# Mutating a nanobody against a bacterial four-helix bundle protein

The surface that the nanobody covers runs along the last helix of the target and extends onto the helices on either side, mixing charged, polar and nonpolar side chains. The target is a four-helix bundle protein from the candidate phyla of Bacteria, and the binder is a 117-residue nanobody (VHH). Every structure and every effect on binding described here is computed, not measured.

Target sequence: MQFLNGFRKLIVWQEAHKLTVQIYKETAGFPKTELYGITNQLRRASSSIGAQIAEGSRMKTAAHRSVYYERAYASAAEVDNFLQLSLDLKYFRHENYENVLSAVNRVSYLLHQLIESLEK

Starting nanobody: QVQLVESGGGLVQSGDSLRLSCTASGRLSSLSVVGWYRQAPGKRRELVADIPSNGDTLYADSVKGRFTISRDNTKDTVYLQMNSLKPEDTAVYYCNAWDKSTRTQYWGKGTQVTVSS

The predicted pose of the binder on its target:
């Protein structure tokens, strides 16, 4: 389907997908007691970013697309929150935390640009 | 409020190099992501490269291997080194920065790059 292929061509979706994969890798080393806690929350929030972008790309109007992209933006902020918590709980090496945070910041940046392009 | 001023654009021949500079009026290190966009006549503005405050750079496929983005926080300046320029690179190049804490972005006024045959 051309629309499904369409969202895969969006740089922001590609970066969101990479971020989600990285979070799955990083959280694999979290304590097993967190499997249904912060590990689950990070994996859910990060994967929601790409999902909301994909859903938004199927909407017919800019206004409807913007609603989904804003939800993706909010999910990126949720990832930022849980990353900070993970660092403070000592589940992240500081270097790995900085790399993931940088990826979140890029995704948020690209989402903001995508949203702004609709509101011209 | 942050102002961004681009410089270094001009007219060059195919195969030449140019280095664009973007100087921020405030502290560059406080901006979450800084990047370069370009807009050719009749086309949409497109991402060329970005560089977050830390972490890896990102490049559009069309410029990978030819362009390099870098930053110097002591000079509050971001650079775009453009090598092996092609006529297809002709565009107005804009510097852009984003501050996640205020959800605010800043655009420069642009600098023209023209690459002749």
């Amino acid at each position: 389907m051309q629309f499904l292929n369409g969202f895969r061509k969006l740089i922001v979706w590609q970066e969101a997908h990479k971020l989600t994969v990285q979070i799955y890798k990083e959280t694999a080393g979290f304590p097993k007691t967190e499997l249904y806690g912060i590990t689950n929350q990070l994996r859910r929030a990060s994967s929601s970013i790409g999902a909301q972008i994909a859903e938004g790309s199927r909407m017919k109007t800019a206004a409807h697309r913007s609603v989904y992209y804003e939800r993706a933006y909010a999910s990126a902020a949720e990832v930022d929150n849980f990353l900070q918590l993970s660092l403070d709980l000592k589940y992240f090496r500081h270097e790995n935390y900085e790399n993931v945070l940088s990826a979140v910041n890029r995704v948020s940046y690209l989402l903001h640009q995508l949203i702004e392009s609709l509101e011209k | 409020q942050v102002q961004l001023v681009e410089s270094g654009g001009g007219l060059v021949q195919s195969g030449d190099s140019l280095r664009l500079s973007c100087t921020a009026s405030g502290r560059l290190s406080s901006l979450s992501v800084v990047g370069w966009y370009r807009q050719a006549p009749g086309k949409r503005r497109e991402l060329v490269a970005d560089i977050p405050s830390n972490g890896d750079t990102l490049y559009a496929d069309s410029v990978k291997g030819r362009f390099t983005i870098s930053r110097d926080n002591t000079k509050d300046t971001v650079y775009l080194q453009m090598n092996s320029l092609k006529p297809e690179d002709t565009a107005v190049y804009y510097c852009n920065a984003w501050d996640k804490s205020t959800r605010t972005q800043y655009w420069g006024k642009g600098t023209q790059v023209t690459v002749s045959s």

Residues are numbered sequentially along each chain, not by an antibody scheme. In the starting model, the binder's CDR2 lies over target Ser102 and Arg106, while CDR3 reaches target Tyr73, Asp80 and His112. Target Tyr109 sits between these loops and also meets CDR1 and the framework. Each round mutates the current lead, the best design up to that point, and is compared with it.

## Round 1: V33L+D50A

With V33L+D50A introduced, the predicted affinity of the binder for the target falls sharply. In the starting design, Val33 of CDR1 rests against target Asn105 and Tyr109, while Asp50 of CDR2 touches Tyr109 and forms a salt bridge with target Arg106. The variant cannot be placed reliably on the target. Leucine adds bulk and alanine removes a charge, but this round cannot separate their effects. The starting design remains the current lead.

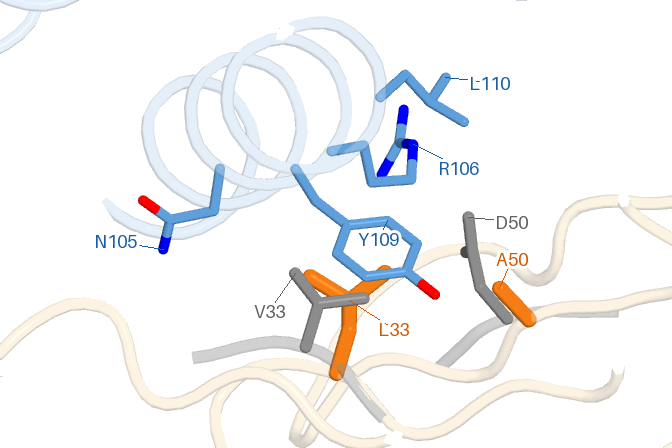
V33L+D50A beside target Asn105, Arg106, Tyr109 and Leu110, with old side chains in gray, new ones in orange and target residues in blue. These views use one predicted model apiece and draw its polar contacts as dashes; the discussion ignores those that don't recur across predictions.

## Round 2: D50E

D50E yields a binder predicted to be far looser than the current lead. Glutamate keeps the negative charge that pairs with target Arg106, yet no dependable binding mode emerges. Its side chain is one methylene longer than that of aspartate, which suggests that there is little spare room beside target Arg106 and Tyr109. The binder keeps Asp50.

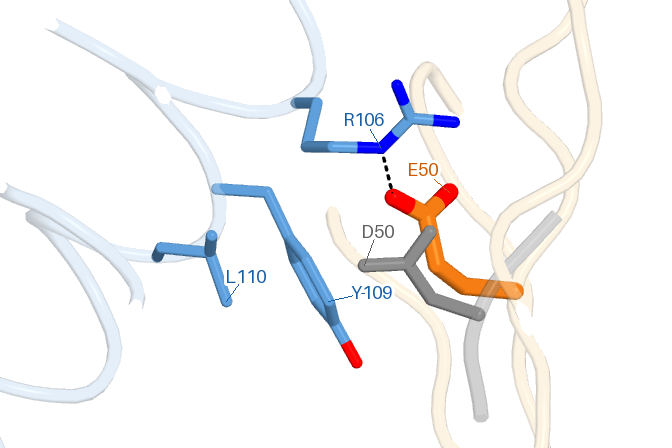
D50E with target Arg106, Tyr109 and Leu110.

## Round 3: G35N

For the G35N variant, we would expect weaker binding than for the current lead. Gly35 of CDR1 only grazes target Tyr109, whereas asparagine lies against it and forms a hydrogen bond. Binder Ser32 and Asn54 gain contacts too, but binder Tyr37, Pro52 and Asn96 lose their packing with target Gln113, Arg106 and Tyr109, respectively. A side chain here may intrude on space that the tyrosine needs, so that a local gain unsettles the surroundings. Glycine stays.

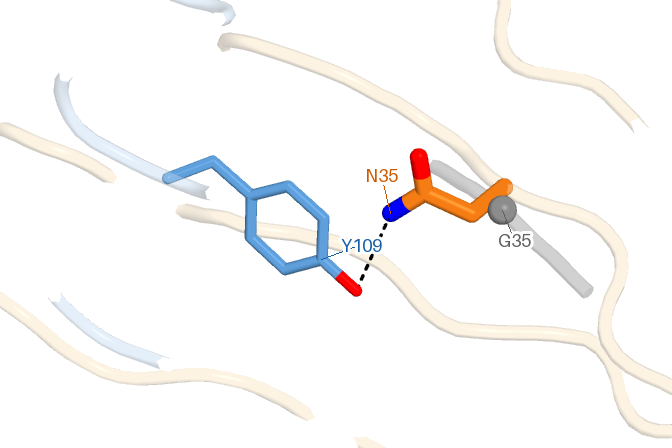
G35N next to target Tyr109.

## Round 4: Q105N

With Q105N in place, the predicted affinity rises. Binder Gln105, in CDR3, lies against target His112 and hydrogen bonds to target Gln113. Asparagine keeps that bond and trades His112 for target Glu116, which it both touches and hydrogen bonds to. The shorter amide may fit this end of the helix better, although binder Val33, Pro52 and Lys100 lose some packing elsewhere. The variant becomes the current lead.

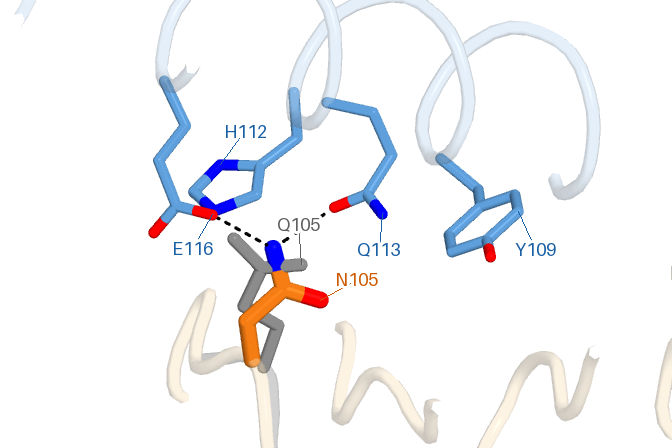
Q105N with target Tyr109, His112, Gln113 and Glu116.

## Round 5: S30R

S30R gives a binder whose modelled affinity is about level with that of the current lead. Neither serine nor arginine at this CDR1 position makes a persistent contact with the target, so the added length and charge apparently find no partner. The mutation is not carried forward.

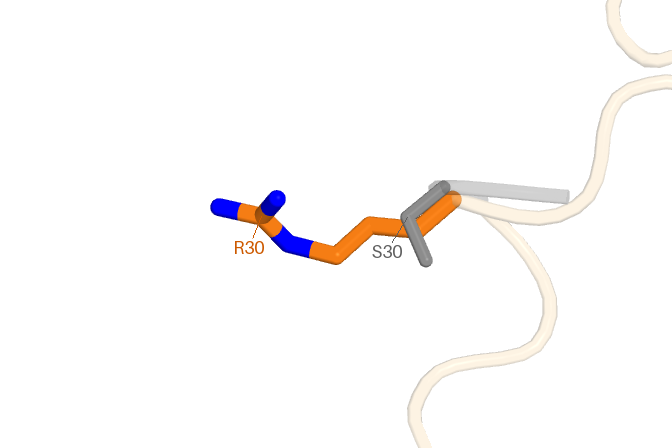
S30R, with no target residue near enough to be drawn.

## Round 6: R103L

For R103L, binding is expected to be weaker than that of the current lead. Arg103 of CDR3 forms a salt bridge with target Glu70, lies along target Tyr73 and His112, and hydrogen bonds to the histidine. Leucine only brushes the two rings, and binder Asn54 also loses its hydrogen bond to target Glu98. This edge of the site seems to suit a long side chain with a polar tip, so Arg103 is retained.

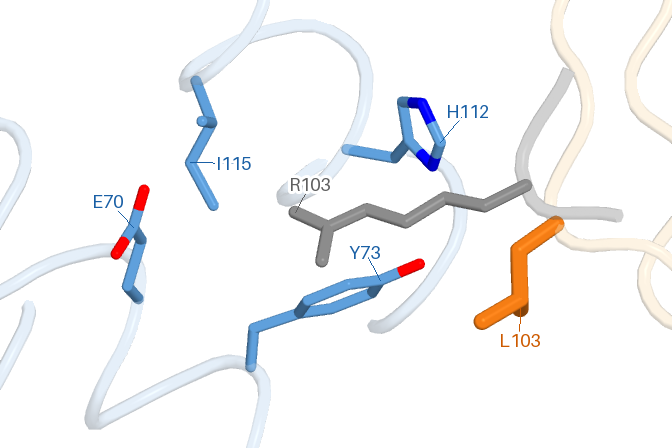
R103L with target Glu70, Tyr73, His112 and Ile115.

## Round 7: N105F

Once N105F is introduced, the computed affinity increases. Binder residue 105 gives up its hydrogen bonds to target Gln113 and Glu116, and its new ring spreads across target Tyr109, His112, Gln113 and Glu116. Binder Ser32 and Val33 now meet target Asn105, and binder Pro52 regains target Ser102, while binder Tyr37 and Asn54 lose hydrogen bonds. Broader packing plausibly outweighs the polar bonds, which must compete with water. This variant takes over as the current lead.

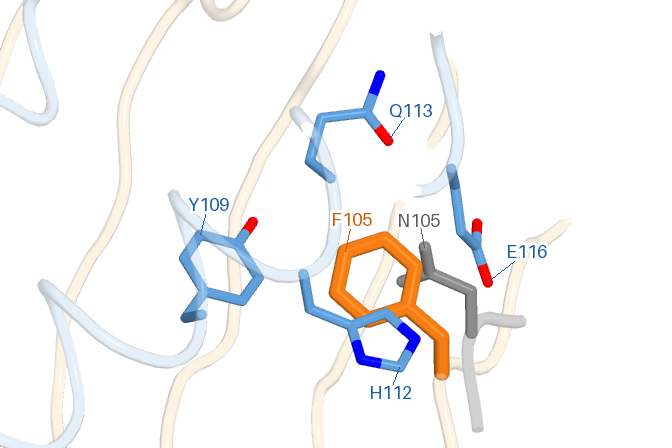
N105F against target Tyr109, His112, Gln113 and Glu116.

## Round 8: N54V

N54V leaves the binder looser, in prediction, than the current lead. Asn54 of CDR2 hydrogen bonds to target Asn99 and Ser102 and nestles against the serine. Valine has no polar side-chain atoms and keeps only the backbone hydrogen bond to Ser102. The salt bridge from binder Asp56 to target Arg106 also disappears, along with some packing by binder Ser32 and Pro52. The amide probably helps seat the loop on this polar patch, and Asn54 is kept.

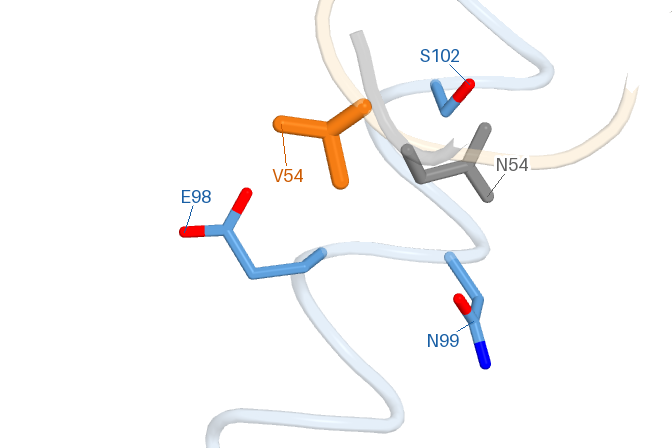
N54V with target Glu98, Asn99 and Ser102.

## Round 9: L58M+F105W

For the L58M+F105W variant, we would expect much weaker binding than for the current lead. In CDR2, methionine keeps the contacts of Leu58 with target Glu15 and Arg106 and adds target Ile11 and Leu110. Tryptophan hydrogen bonds to target His112 and stays against it, but loses the packing of Phe105 with target Tyr109, Gln113 and Glu116. Binder Lys100 also loses its hydrogen bond to target Asn105. The larger ring may fit poorly, although either mutation could be responsible. Neither is adopted.

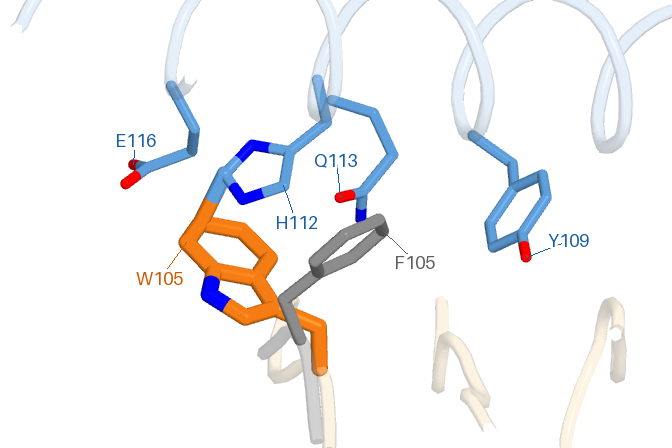
F105W with target Tyr109, His112, Gln113 and Glu116.

## Round 10: F105E

With F105E introduced, the predicted affinity drops steeply. Glutamate hydrogen bonds to target His112 and Gln113, but of the surface covered by phenylalanine it packs only against His112. Binder Tyr37 regains a hydrogen bond to target Tyr109, while binder Asn54 and Asp56 lose polar links to target Asn99 and Arg106. Lost packing and a negative charge near target Glu116 are plausible causes. Phe105 stays in the binder.

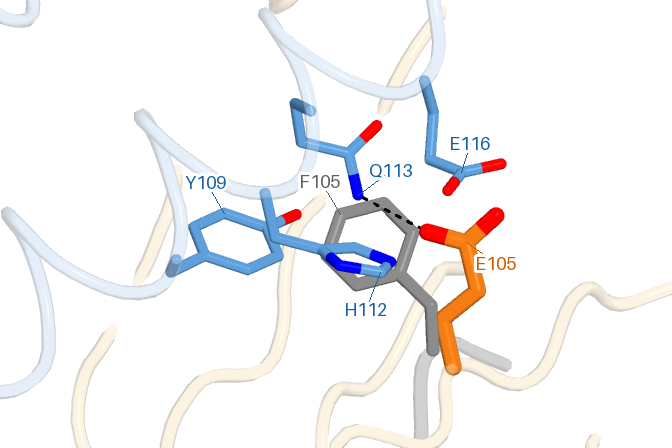
F105E with target Tyr109, His112, Gln113 and Glu116.

## Round 11: W98F+K100R

W98F+K100R produces a binder predicted to be tighter than the current lead. In CDR3, Trp98 touches target Tyr73, Asn105, Ser108, Tyr109 and His112, whereas phenylalanine keeps only Ser108 and Tyr109. Arginine preserves the salt bridge from Lys100 to target Asp80 and the contact with target Asn105. It gives up the hydrogen bond to Asn105 but adds packing with Asp80 and target Leu101.

Elsewhere, binder Arg103 loses its salt bridge to target Glu70, and binder Phe105 draws away from target Gln113 and Glu116. With these losses, the contacts do not readily explain the gain, and neither mutation can be credited alone. Both enter the current lead.

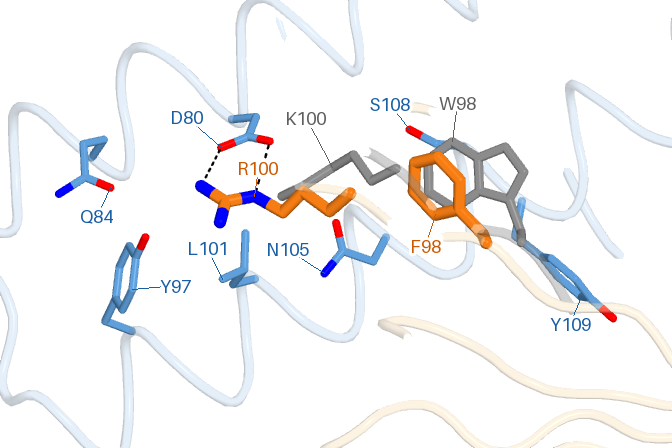
W98F+K100R with target Asp80, Gln84, Tyr97, Leu101, Asn105, Ser108 and Tyr109.

## Round 12: F98R

For F98R, the expected binding is far weaker than that of the current lead. Binder Phe98 rests on target Ser108 and Tyr109, and with arginine in its place the model finds no trustworthy arrangement of the complex. A flexible, charged side chain is probably a poor substitute for a ring on this uncharged patch. Phe98 is retained.

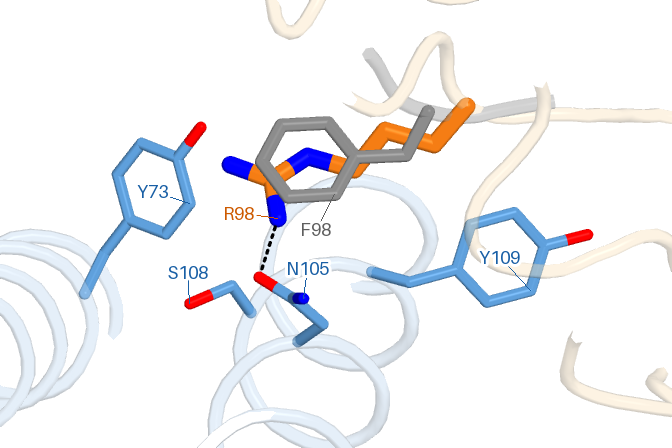
F98R with target Tyr73, Asn105, Ser108 and Tyr109.

## Round 13: L58F

With L58F in place, the modelled affinity falls a long way. Like leucine, phenylalanine touches target Arg106, but it exchanges target Glu15 for Ile11. Binder Asp56 loses its salt bridge to Arg106, and binder Asn54 loses its bond to target Asn99 and its packing with target Ser102. Binder Phe105 regains target Gln113. The rigid ring may push CDR2 out of position, and Leu58 is kept.

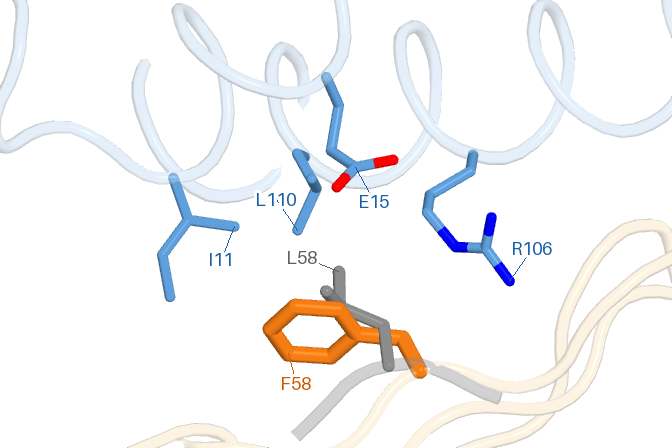
L58F with target Ile11, Glu15, Arg106 and Leu110.

## Round 14: D50A+F105M

D50A+F105M gives a binder predicted to be on par with the current lead. Alanine still touches target Tyr109 but loses the salt bridge and packing with target Arg106. Methionine covers target Tyr109 and His112, as phenylalanine does, and adds target Gln113. Binder Leu58 and Phe98 gain packing, while binder Pro52 and Asn54 lose contacts around target Ser102 and Asn99.

The Asp50 salt bridge thus appears dispensable in this setting, though the two mutations may offset each other. This casts suspicion on V33L in round 1, without isolating it. The current lead is unchanged.

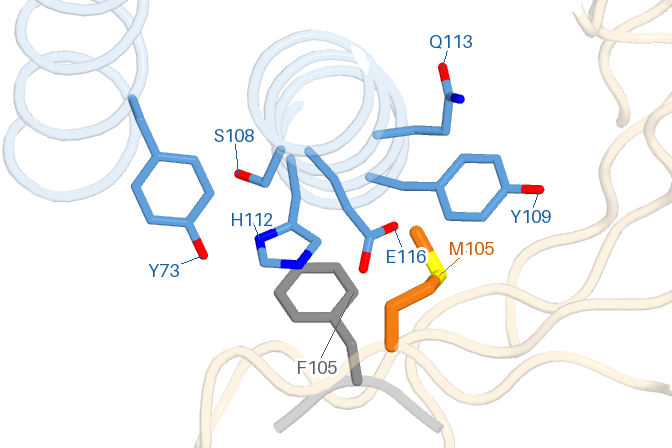
F105M with target Tyr73, Ser108, Tyr109, His112, Gln113 and Glu116.

## Round 15: D50Q+F105W

For the D50Q+F105W variant, we would expect far weaker binding than for the current lead. Binder Asp50 pairs with target Arg106 and binder Phe105 covers target Tyr109 and His112, but the variant has no reliable placement from which to read new contacts. Glutamine is as long as the glutamate of round 2, and tryptophan repeats a mutation from round 9. Excess size at either position could therefore be the cause. Both mutations are dropped.

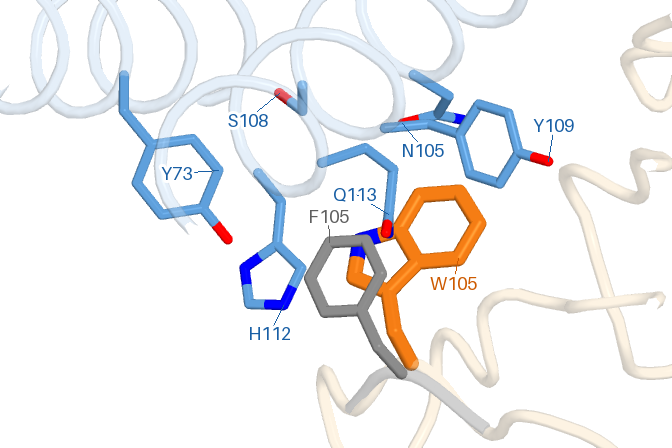
F105W, laid onto the earlier design's pose, with target Tyr73, Asn105, Ser108, Tyr109, His112 and Gln113.

## Round 16: G35F

With G35F introduced, the predicted affinity declines sharply. Binder Gly35 lies just at the edge of contact with target Tyr109, and substituting a ring leaves the binding mode unresolved. Together with the milder setback from asparagine, this suggests that the penalty grows with the size of the side chain. Glycine again stays.

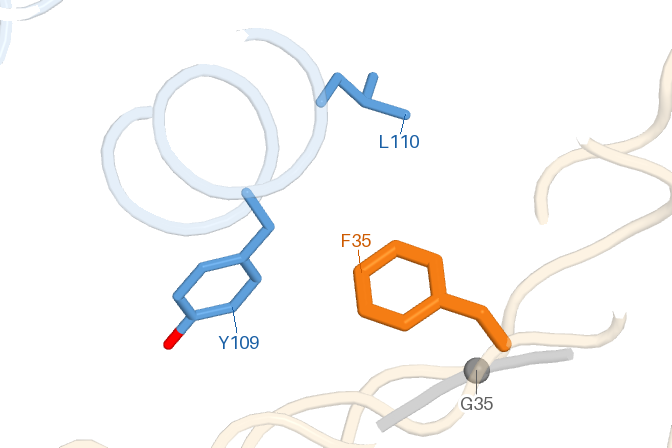
G35F with target Tyr109 and Leu110.

## Round 17: F98N

F98N makes the binder looser than the current lead in the prediction. Asparagine still reaches target Tyr109 but no longer target Ser108. Binder Asp50 loses its packing with Tyr109, and binder Arg100 its packing with target Asp80 and Asn105. An aromatic ring at binder position 98 seems to fill this space and support its neighbors better than a small amide does. Phe98 remains.

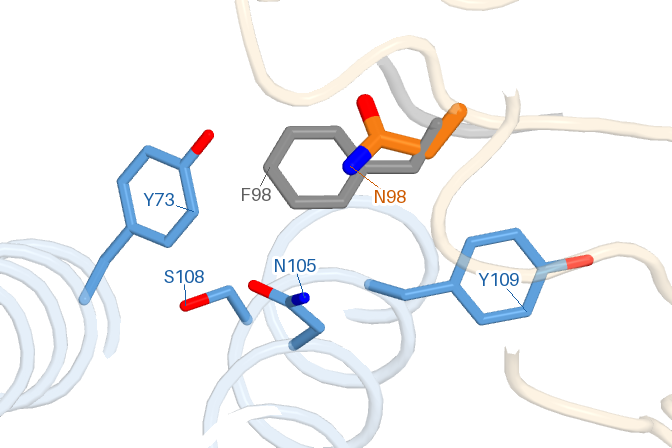
F98N with target Tyr73, Asn105, Ser108 and Tyr109.

## Round 18: S53I

For S53I, we would expect binding comparable to that of the current lead. Ser53 of CDR2 hydrogen bonds to target Ser102, whereas isoleucine merely skims it. That bond apparently contributes little, perhaps because binder Asn54 also holds the same serine. The mutation is not taken up.

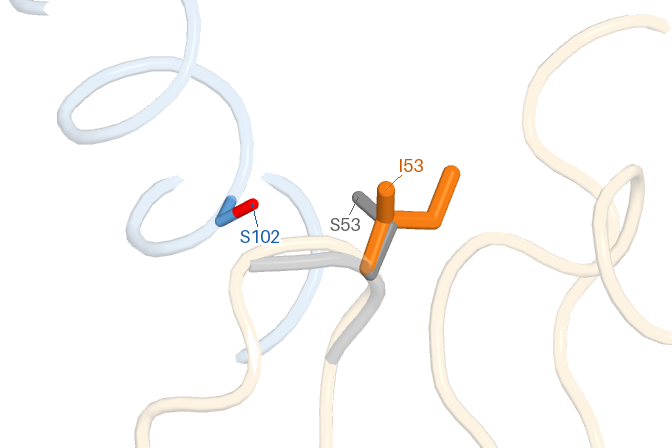
S53I beside target Ser102.

## Round 19: R100M

With R100M introduced, the computed affinity falls. Binder Arg100 forms a salt bridge with target Asp80 and lies against target Leu101 and Asn105. Methionine gives up all of these and touches target Ser108 instead, while binder Phe105 picks up target Gln113. Since lysine and arginine both pair with Asp80, a positive charge probably anchors this part of CDR3. Arg100 is kept.

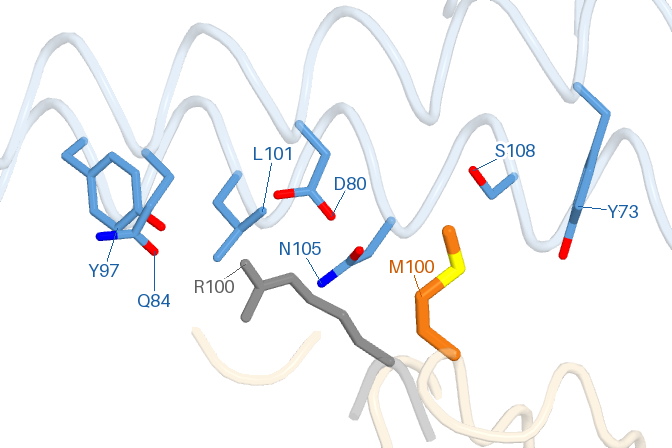
R100M with target Tyr73, Asp80, Gln84, Tyr97, Leu101, Asn105 and Ser108.

## The resulting design

The best design overall is the one from round 11, which differs from the start by W98F+K100R+Q105F, all in CDR3. It is predicted to bind far better than the starting nanobody, and its interface is modelled with confidence.

Final nanobody: QVQLVESGGGLVQSGDSLRLSCTASGRLSSLSVVGWYRQAPGKRRELVADIPSNGDTLYADSVKGRFTISRDNTKDTVYLQMNSLKPEDTAVYYCNAFDRSTRTFYWGKGTQVTVSS

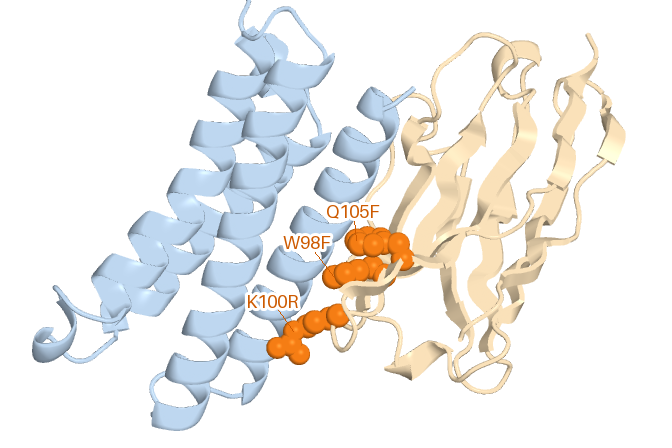
The whole final complex, with the target in pale blue, the binder in pale orange and the side chains that differ from the start as orange spheres.

## What this target wants from a binder

The predictions favor a close fit around target Tyr109, which is enclosed by binder Val33, Tyr37, Asp50, Asn96, Phe98 and Phe105. They favor an aromatic ring at binder position 98, against target Ser108 and Tyr109, and a medium-sized hydrophobic side chain at binder position 105, against target Tyr109 and His112. Phenylalanine serves at both, and methionine at 105 is tolerated alongside D50A. Binder position 35 does best as glycine, and position 50 with a short side chain.

Around this center, the predictions favor a positive charge at binder position 100 facing target Asp80, arginine at 103 near target Tyr73, asparagine at 54 for target Asn99 and Ser102, and leucine at 58 beside target Glu15 and Arg106. Binder positions 30 and 53 appear indifferent to the substitutions tried.

The changes to avoid in the binder are added bulk at 35, a longer side chain at 50, a ring at 58, arginine or asparagine at 98, glutamate at 105, and nonpolar replacements at 54, 100 and 103. Leucine at 33 and tryptophan at 105 are suspect, though each is seen only with a second mutation. In these models, a new hydrogen bond is a poor trade when it costs the surrounding packing.